The target is single-stranded DNA-binding protein from Gammaproteobacteria.

Target sequence: MAINVITVSGNLGKDCEQRWTPAGKAVASFSLPVKQGYGEHEKTSWVICKMFGAKAEKLPEHLKKGTKVTVIGEFVMEEWTDQNGSKRSAPVIIVNQLDFGGNQAGGQKPQTQQAPARNEPPMDFDYDVPF

Starting minibinder: HSYRYYDFLYFPFYLIYYEQELRQGNMSRDEYVAERRDLIREFARAEAALGLAGSDNYAAFYNMLSEEERQFLREEIRLERAALAEARRLAQ

All structures and binding effects described here come from computation, and none has been measured.

## Candidate 1: Y10R

Tyr10, in the binder's first helix, rests against target Val27 and Phe131. With arginine there, predicted binding is weaker, so the starting design remains the incumbent. Arg10 keeps the Val27 contact and hydrogen-bonds to the Phe131 backbone, but it also sits near target Lys50, and the two positive charges probably repel.

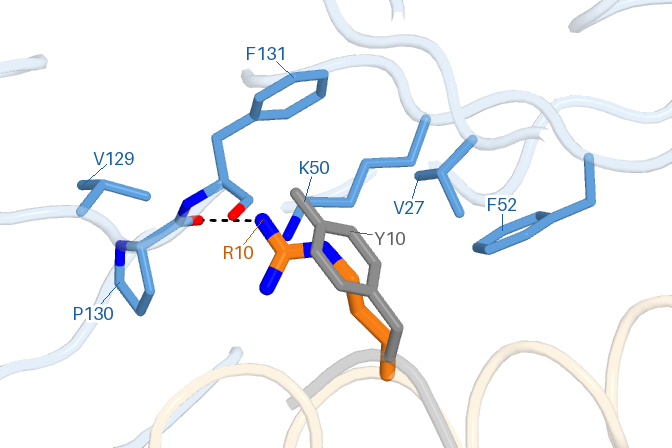
Y10R, with the old side chain in gray, the new one in orange and target residues, including Val27, Lys50 and Phe131, in blue. These views use one predicted model apiece and draw its polar contacts as dashes; the text follows the consensus of the predictions, so the two can differ.

## Candidate 2: Y10D

The same tyrosine, lying on target Val27 and Phe131, now becomes aspartate. This is expected to help, and Y10D is carried forward. The binder shifts, and Asp10 forms salt bridges with target Arg19 and Lys50 while touching Phe52. Binder Asp7 also pairs with Arg19. Taken with the arginine result, this suggests that the basic patch prefers an acid, even with target Glu78 nearby.

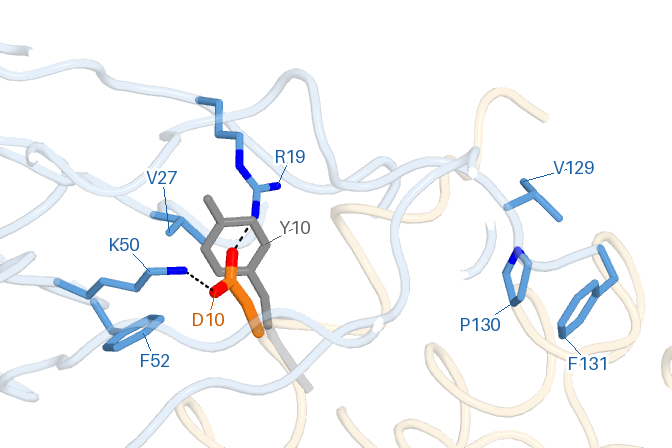
Y10D among target Arg19, Val27, Lys50, Phe52 and Phe131.

## Candidate 3: Q24L

Leucine replaces binder Gln24, which hydrogen-bonds to target Asn96 from farther along helix 1. Predicted binding is about the same, and the incumbent stays. Leu24 only grazes Asn96, so the glutamine's hydrogen bond may be worth little, or small gains in packing elsewhere may offset its loss.

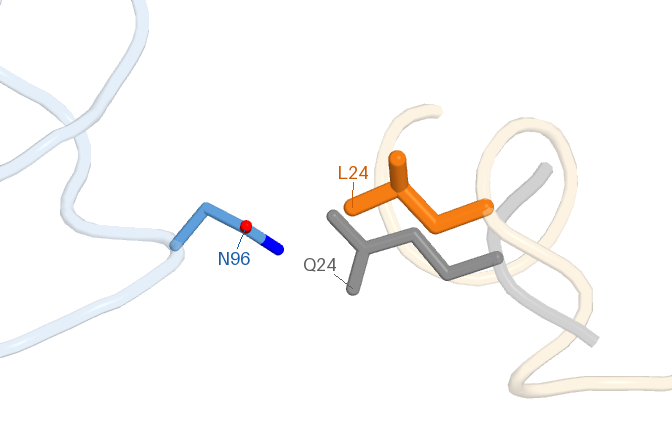
Q24L beside target Asn96.

## Candidate 4: Y17R

Binder Tyr17, in helix 1, lies over target Phe52 and Gly53. Swapping it for arginine is expected to hurt badly, and the change is dropped. The complex can no longer be modelled reliably, leaving no new contacts to interpret. Plausibly, a flexible, charged side chain cannot replace a ring on this nonpolar surface.

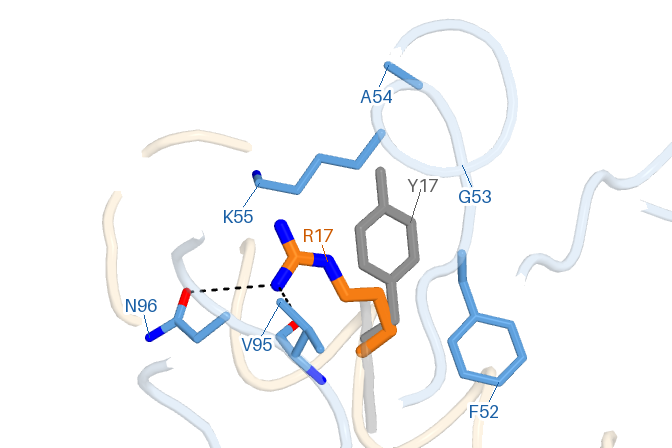
Y17R with target Phe52, Gly53 and nearby residues.

## Candidate 5: F13Y

This change adds a hydroxyl to binder Phe13, a helix 1 residue nestled among target Lys50, Phe52, Val76, Glu78 and Ile94. The prediction hardly moves, so phenylalanine stays. Tyr13 keeps those neighbors and adds a hydrogen bond to Glu78, which may only repay the cost of stripping water from the polar groups.

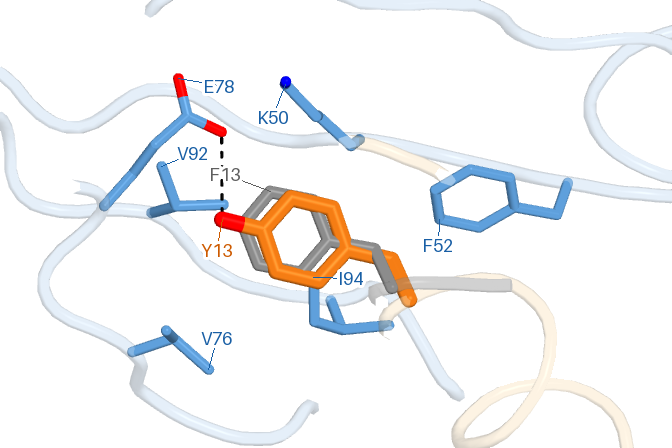
F13Y surrounded by target Lys50, Phe52, Val76, Glu78 and Ile94.

## Candidate 6: E42N

In binder helix 2, Glu42 forms a salt bridge with target Lys25, hydrogen-bonds to Thr21 and the Ala23 backbone, and leans on Ala23. Asparagine gives weaker predicted binding and is not kept. Shorter and uncharged, it merely brushes Ala23. Losing that polar network is the likely cost, even though binder Glu35 picks up Lys25.

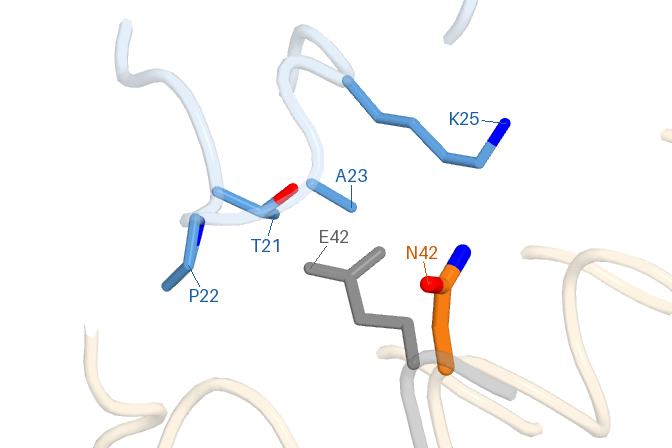
E42N near target Thr21, Pro22, Ala23 and Lys25.

## Candidate 7: Y5D/Y6E/D7Q

Three neighbors early in binder helix 1 change together. Tyr5 touches target Tyr127 and Val129, Tyr6 touches Asp124 and Tyr127, and Asp7 pairs with Arg19. The combination is expected to hurt, leaving the incumbent in place. Neither Asp5 nor Glu6 finds a lasting partner, and Gln7 only skims target Pro22. Removing both rings may cost too much packing, but this candidate cannot assign blame to any one change.

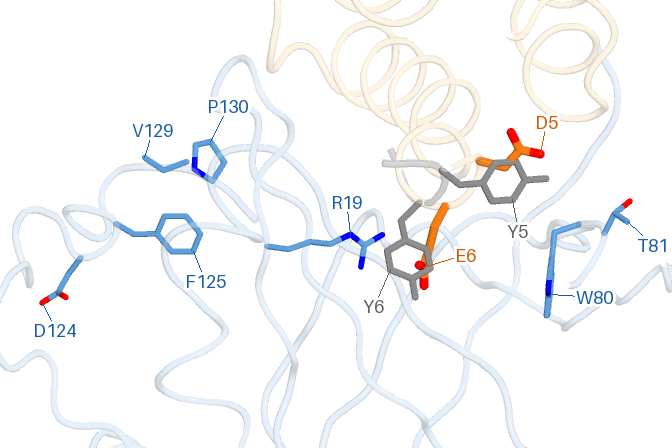
Y5D and Y6E with target Arg19, Trp80, Thr81, Asp124 and Val129.

## Candidate 8: Y6E

Here binder Tyr6 alone becomes glutamate, giving up the ring that meets target Asp124 and Tyr127. Predicted binding is stronger, and Y6E joins the incumbent. Glu6 lies along target Arg19, making a salt bridge and a backbone hydrogen bond. Binder Tyr5 also gains contacts with target Trp80 and the Thr81 backbone. Charge pairing probably contributes, and the previous loss seems to depend on the accompanying changes at positions 5 and 7.

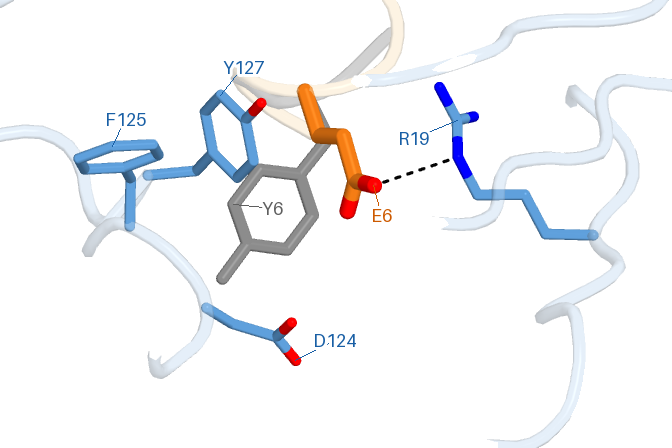
Y6E with target Arg19, Asp124, Phe125 and Tyr127.

## Candidate 9: L9F

Binder Leu9, which contacts target Trp80 and Tyr127 from helix 1, becomes phenylalanine. The change is expected to hurt and is set aside. Phe9 retains only Trp80, while binder Tyr5 loses its packing on that residue and on target Val129. The larger ring may be displacing its neighbor.

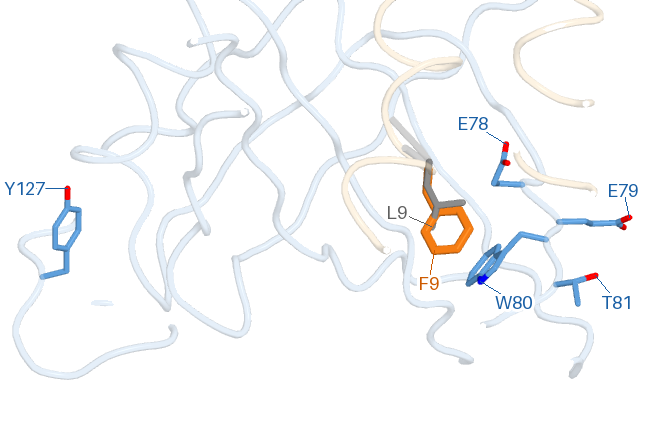
L9F near target Glu78, Trp80 and Tyr127.

## Candidate 10: I16P

Proline replaces binder Ile16, which sits against target Ile94 from within helix 1. Predicted binding is far weaker, so isoleucine stays. Pro16 scarcely reaches target Glu74 or Ile94, and binder Glu6 and Tyr14 lose hydrogen bonds to the target. Proline lacks the backbone NH that a helix relies on, so it probably distorts the main binding helix.

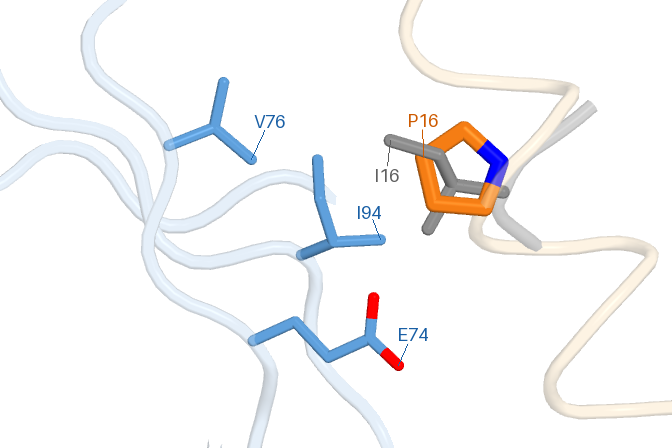
I16P facing target Glu74, Val76 and Ile94.

## Candidate 11: Q24N

Binder Gln24, hydrogen-bonded to target Asn96, is shortened by one methylene. This is expected to help, giving a new incumbent. Asn24 keeps the bond, while binder Tyr17 gains a hydrogen bond to the target's Ala54 backbone and binder Glu21 pairs with target Lys55. Since leucine made little difference here, the benefit may come from the shorter amide letting nearby residues settle against the target.

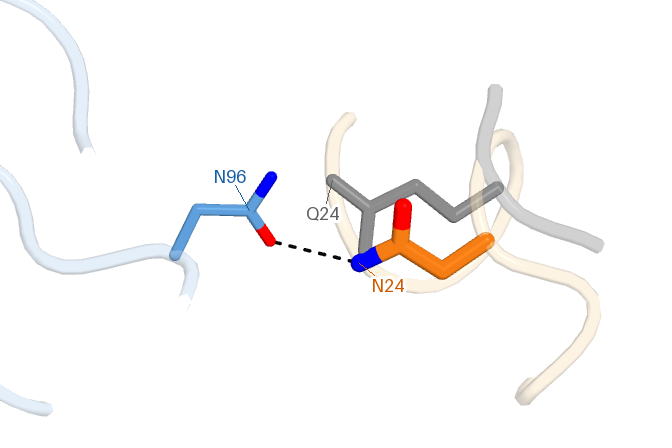
Q24N next to target Asn96.

## Candidate 12: L9R/Y14M/N57P

In binder helix 1, Leu9 touches target Trp80 and Tyr127, while Tyr14 rests on Lys25 and Phe52 and hydrogen-bonds to the Ala26 and Gly53 backbones. In helix 3, Asn57 bonds to the target's Glu79 backbone. Changing all three strengthens predicted binding, and the whole set is kept.

Arg9 holds on to Trp80 and adds a salt bridge with target Glu78. Met14 keeps only Phe52, and Pro57 makes glancing contact with Glu79 and Trp80. The new salt bridge is an appealing explanation, but this comparison cannot separate the three contributions.

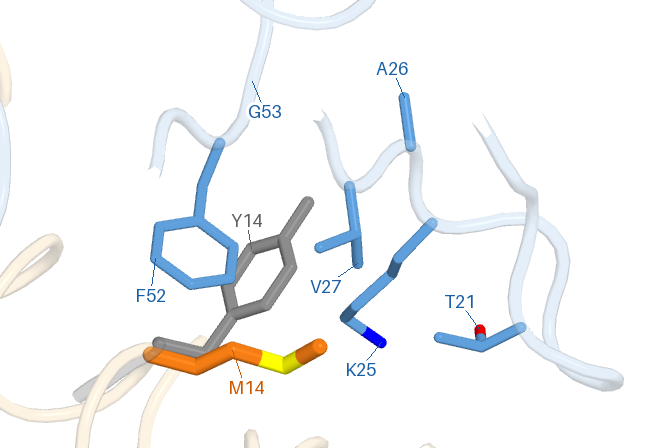
Y14M with target Lys25, Ala26, Phe52 and Gly53.

## Candidate 13: D7T

Threonine replaces binder Asp7, a helix 1 salt-bridge partner of target Arg19. Predicted binding is essentially unchanged, and the incumbent keeps aspartate. Thr7 rests on target Thr21 instead. The lost bridge may be dispensable because binder Glu6 and Asp10 already engage Arg19.

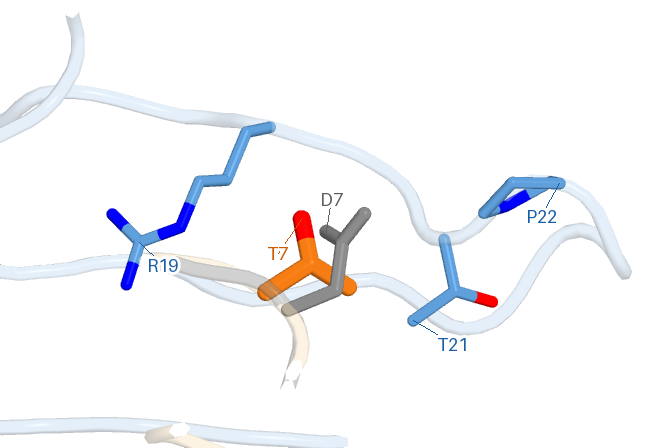
D7T beside target Arg19, Thr21 and Pro22.

## Candidate 14: Y3M

Tyr3, in the binder's N-terminal loop, lies against target Pro22. Methionine at this position is expected to hurt and is not adopted. Met3 still touches Pro22, so the contacts do not explain the loss, although aromatic rings often stack particularly well on proline.

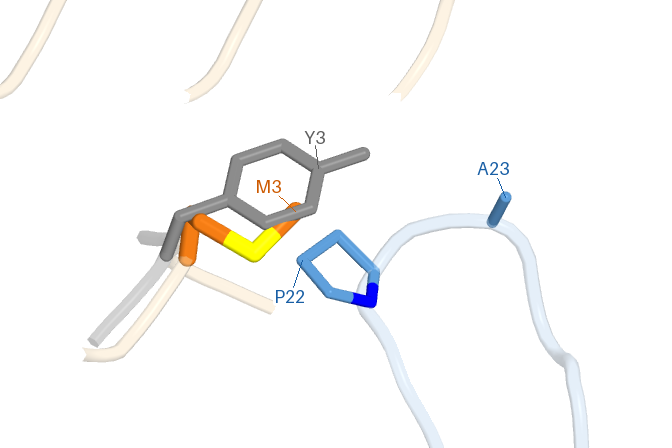
Y3M next to target Pro22 and Ala23.

## Candidate 15: R9F

Binder Arg9, paired with target Glu78 and resting on Trp80, becomes phenylalanine. Predicted binding weakens, and arginine stays. Phe9 contacts target Glu78, Trp80 and Tyr127 but cannot form a salt bridge, and binder Tyr5 loses its hold on Trp80 and Thr81. Both losses may matter, and Tyr5 was also disturbed by L9F.

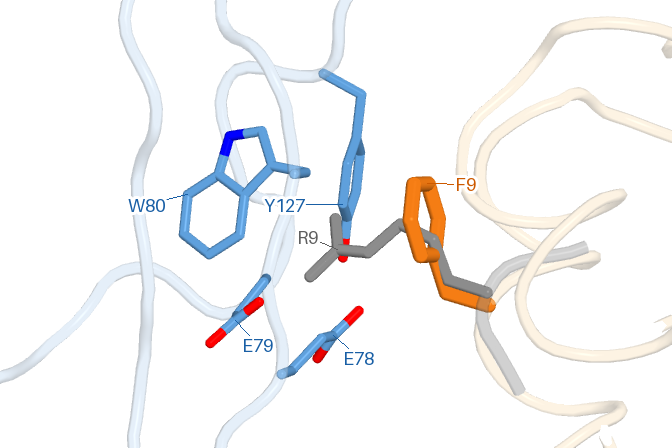
R9F among target Glu78, Glu79, Trp80 and Tyr127.

## Candidate 16: Y3N

Binder Tyr3, on target Pro22, is exchanged for a small, polar asparagine. The result is weaker predicted binding, so the incumbent stands. Asn3 makes no consistent contact, and binder His1 and Tyr5 lose contacts too. Together with Y3M, this suggests that the ring helps position the binder's N-terminal end.

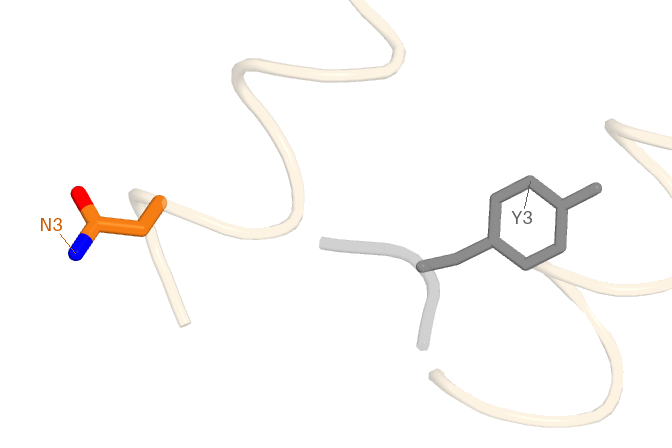
Y3N, with the old binder overlaid on the new pose and no target residue near enough to draw.

## Candidate 17: R9K

Lysine preserves the charge of binder Arg9, the partner of target Glu78 and Trp80. The swap is expected to hurt and is not kept. Lys9 still bridges to Glu78 but touches target Tyr127 in place of Trp80, and binder Tyr5 loses its bond to the target's Thr81 backbone. Charge alone appears insufficient, perhaps because arginine's flat guanidinium group also suits the tryptophan ring.

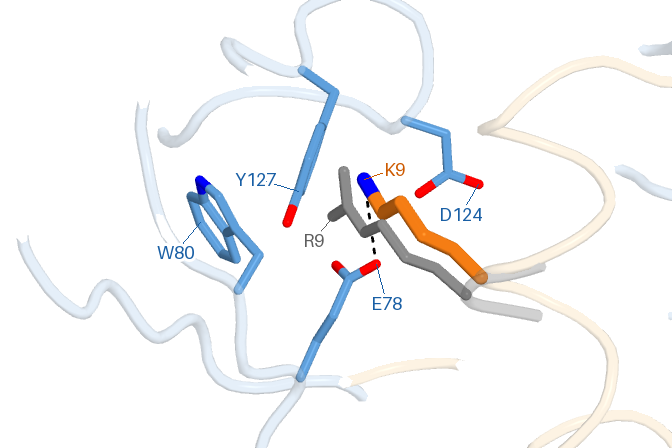
R9K with target Glu78, Trp80, Asp124 and Tyr127.

## The final incumbent

The best design is candidate 12, which carries Y6E/L9R/Y10D/Y14M/Q24N/N57P. Its predicted binding is far stronger than the starting design's, and its interface is modelled with confidence.

Final sequence: HSYRYEDFRDFPFMLIYYEQELRNGNMSRDEYVAERRDLIREFARAEAALGLAGSDPYAAFYNMLSEEERQFLREEIRLERAALAEARRLAQ

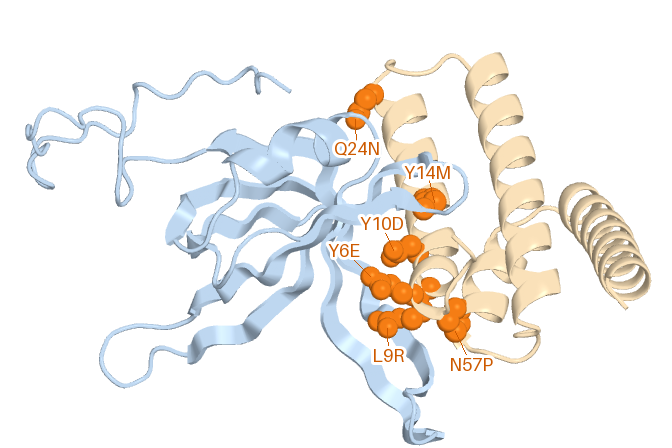
The final complex, with the target in pale blue, the binder in pale orange and side chains that differ from the start as orange spheres.

## What this target wants

The predictions favor an unbroken first helix with a nonpolar center: aromatic rings at binder positions 13 and 17 and isoleucine at 16, covering target Phe52, Gly53, Val76 and Ile94. Around that center, they favor locally matched charges. Acids at binder positions 6 and 10 face target Arg19, with position 10 also reaching Lys50. Glutamate at 42 meets target Thr21 and Lys25, and arginine at 9 engages both Glu78 and Trp80.

At the edges, the preferred residues are tyrosine at binder position 3, against target Pro22, and asparagine at 24, beside Asn96. Threonine at 7 and tyrosine at 13 are tolerated without predicted gain. Binder Met14 and Pro57 were never tested alone, so their value is unknown.

The predictions weigh most heavily against proline at binder position 16 and arginine at 17. They also disfavor arginine at 10, phenylalanine or lysine at 9, asparagine at 42, losing the ring at 3, and the combined Y5D/Y6E/D7Q change.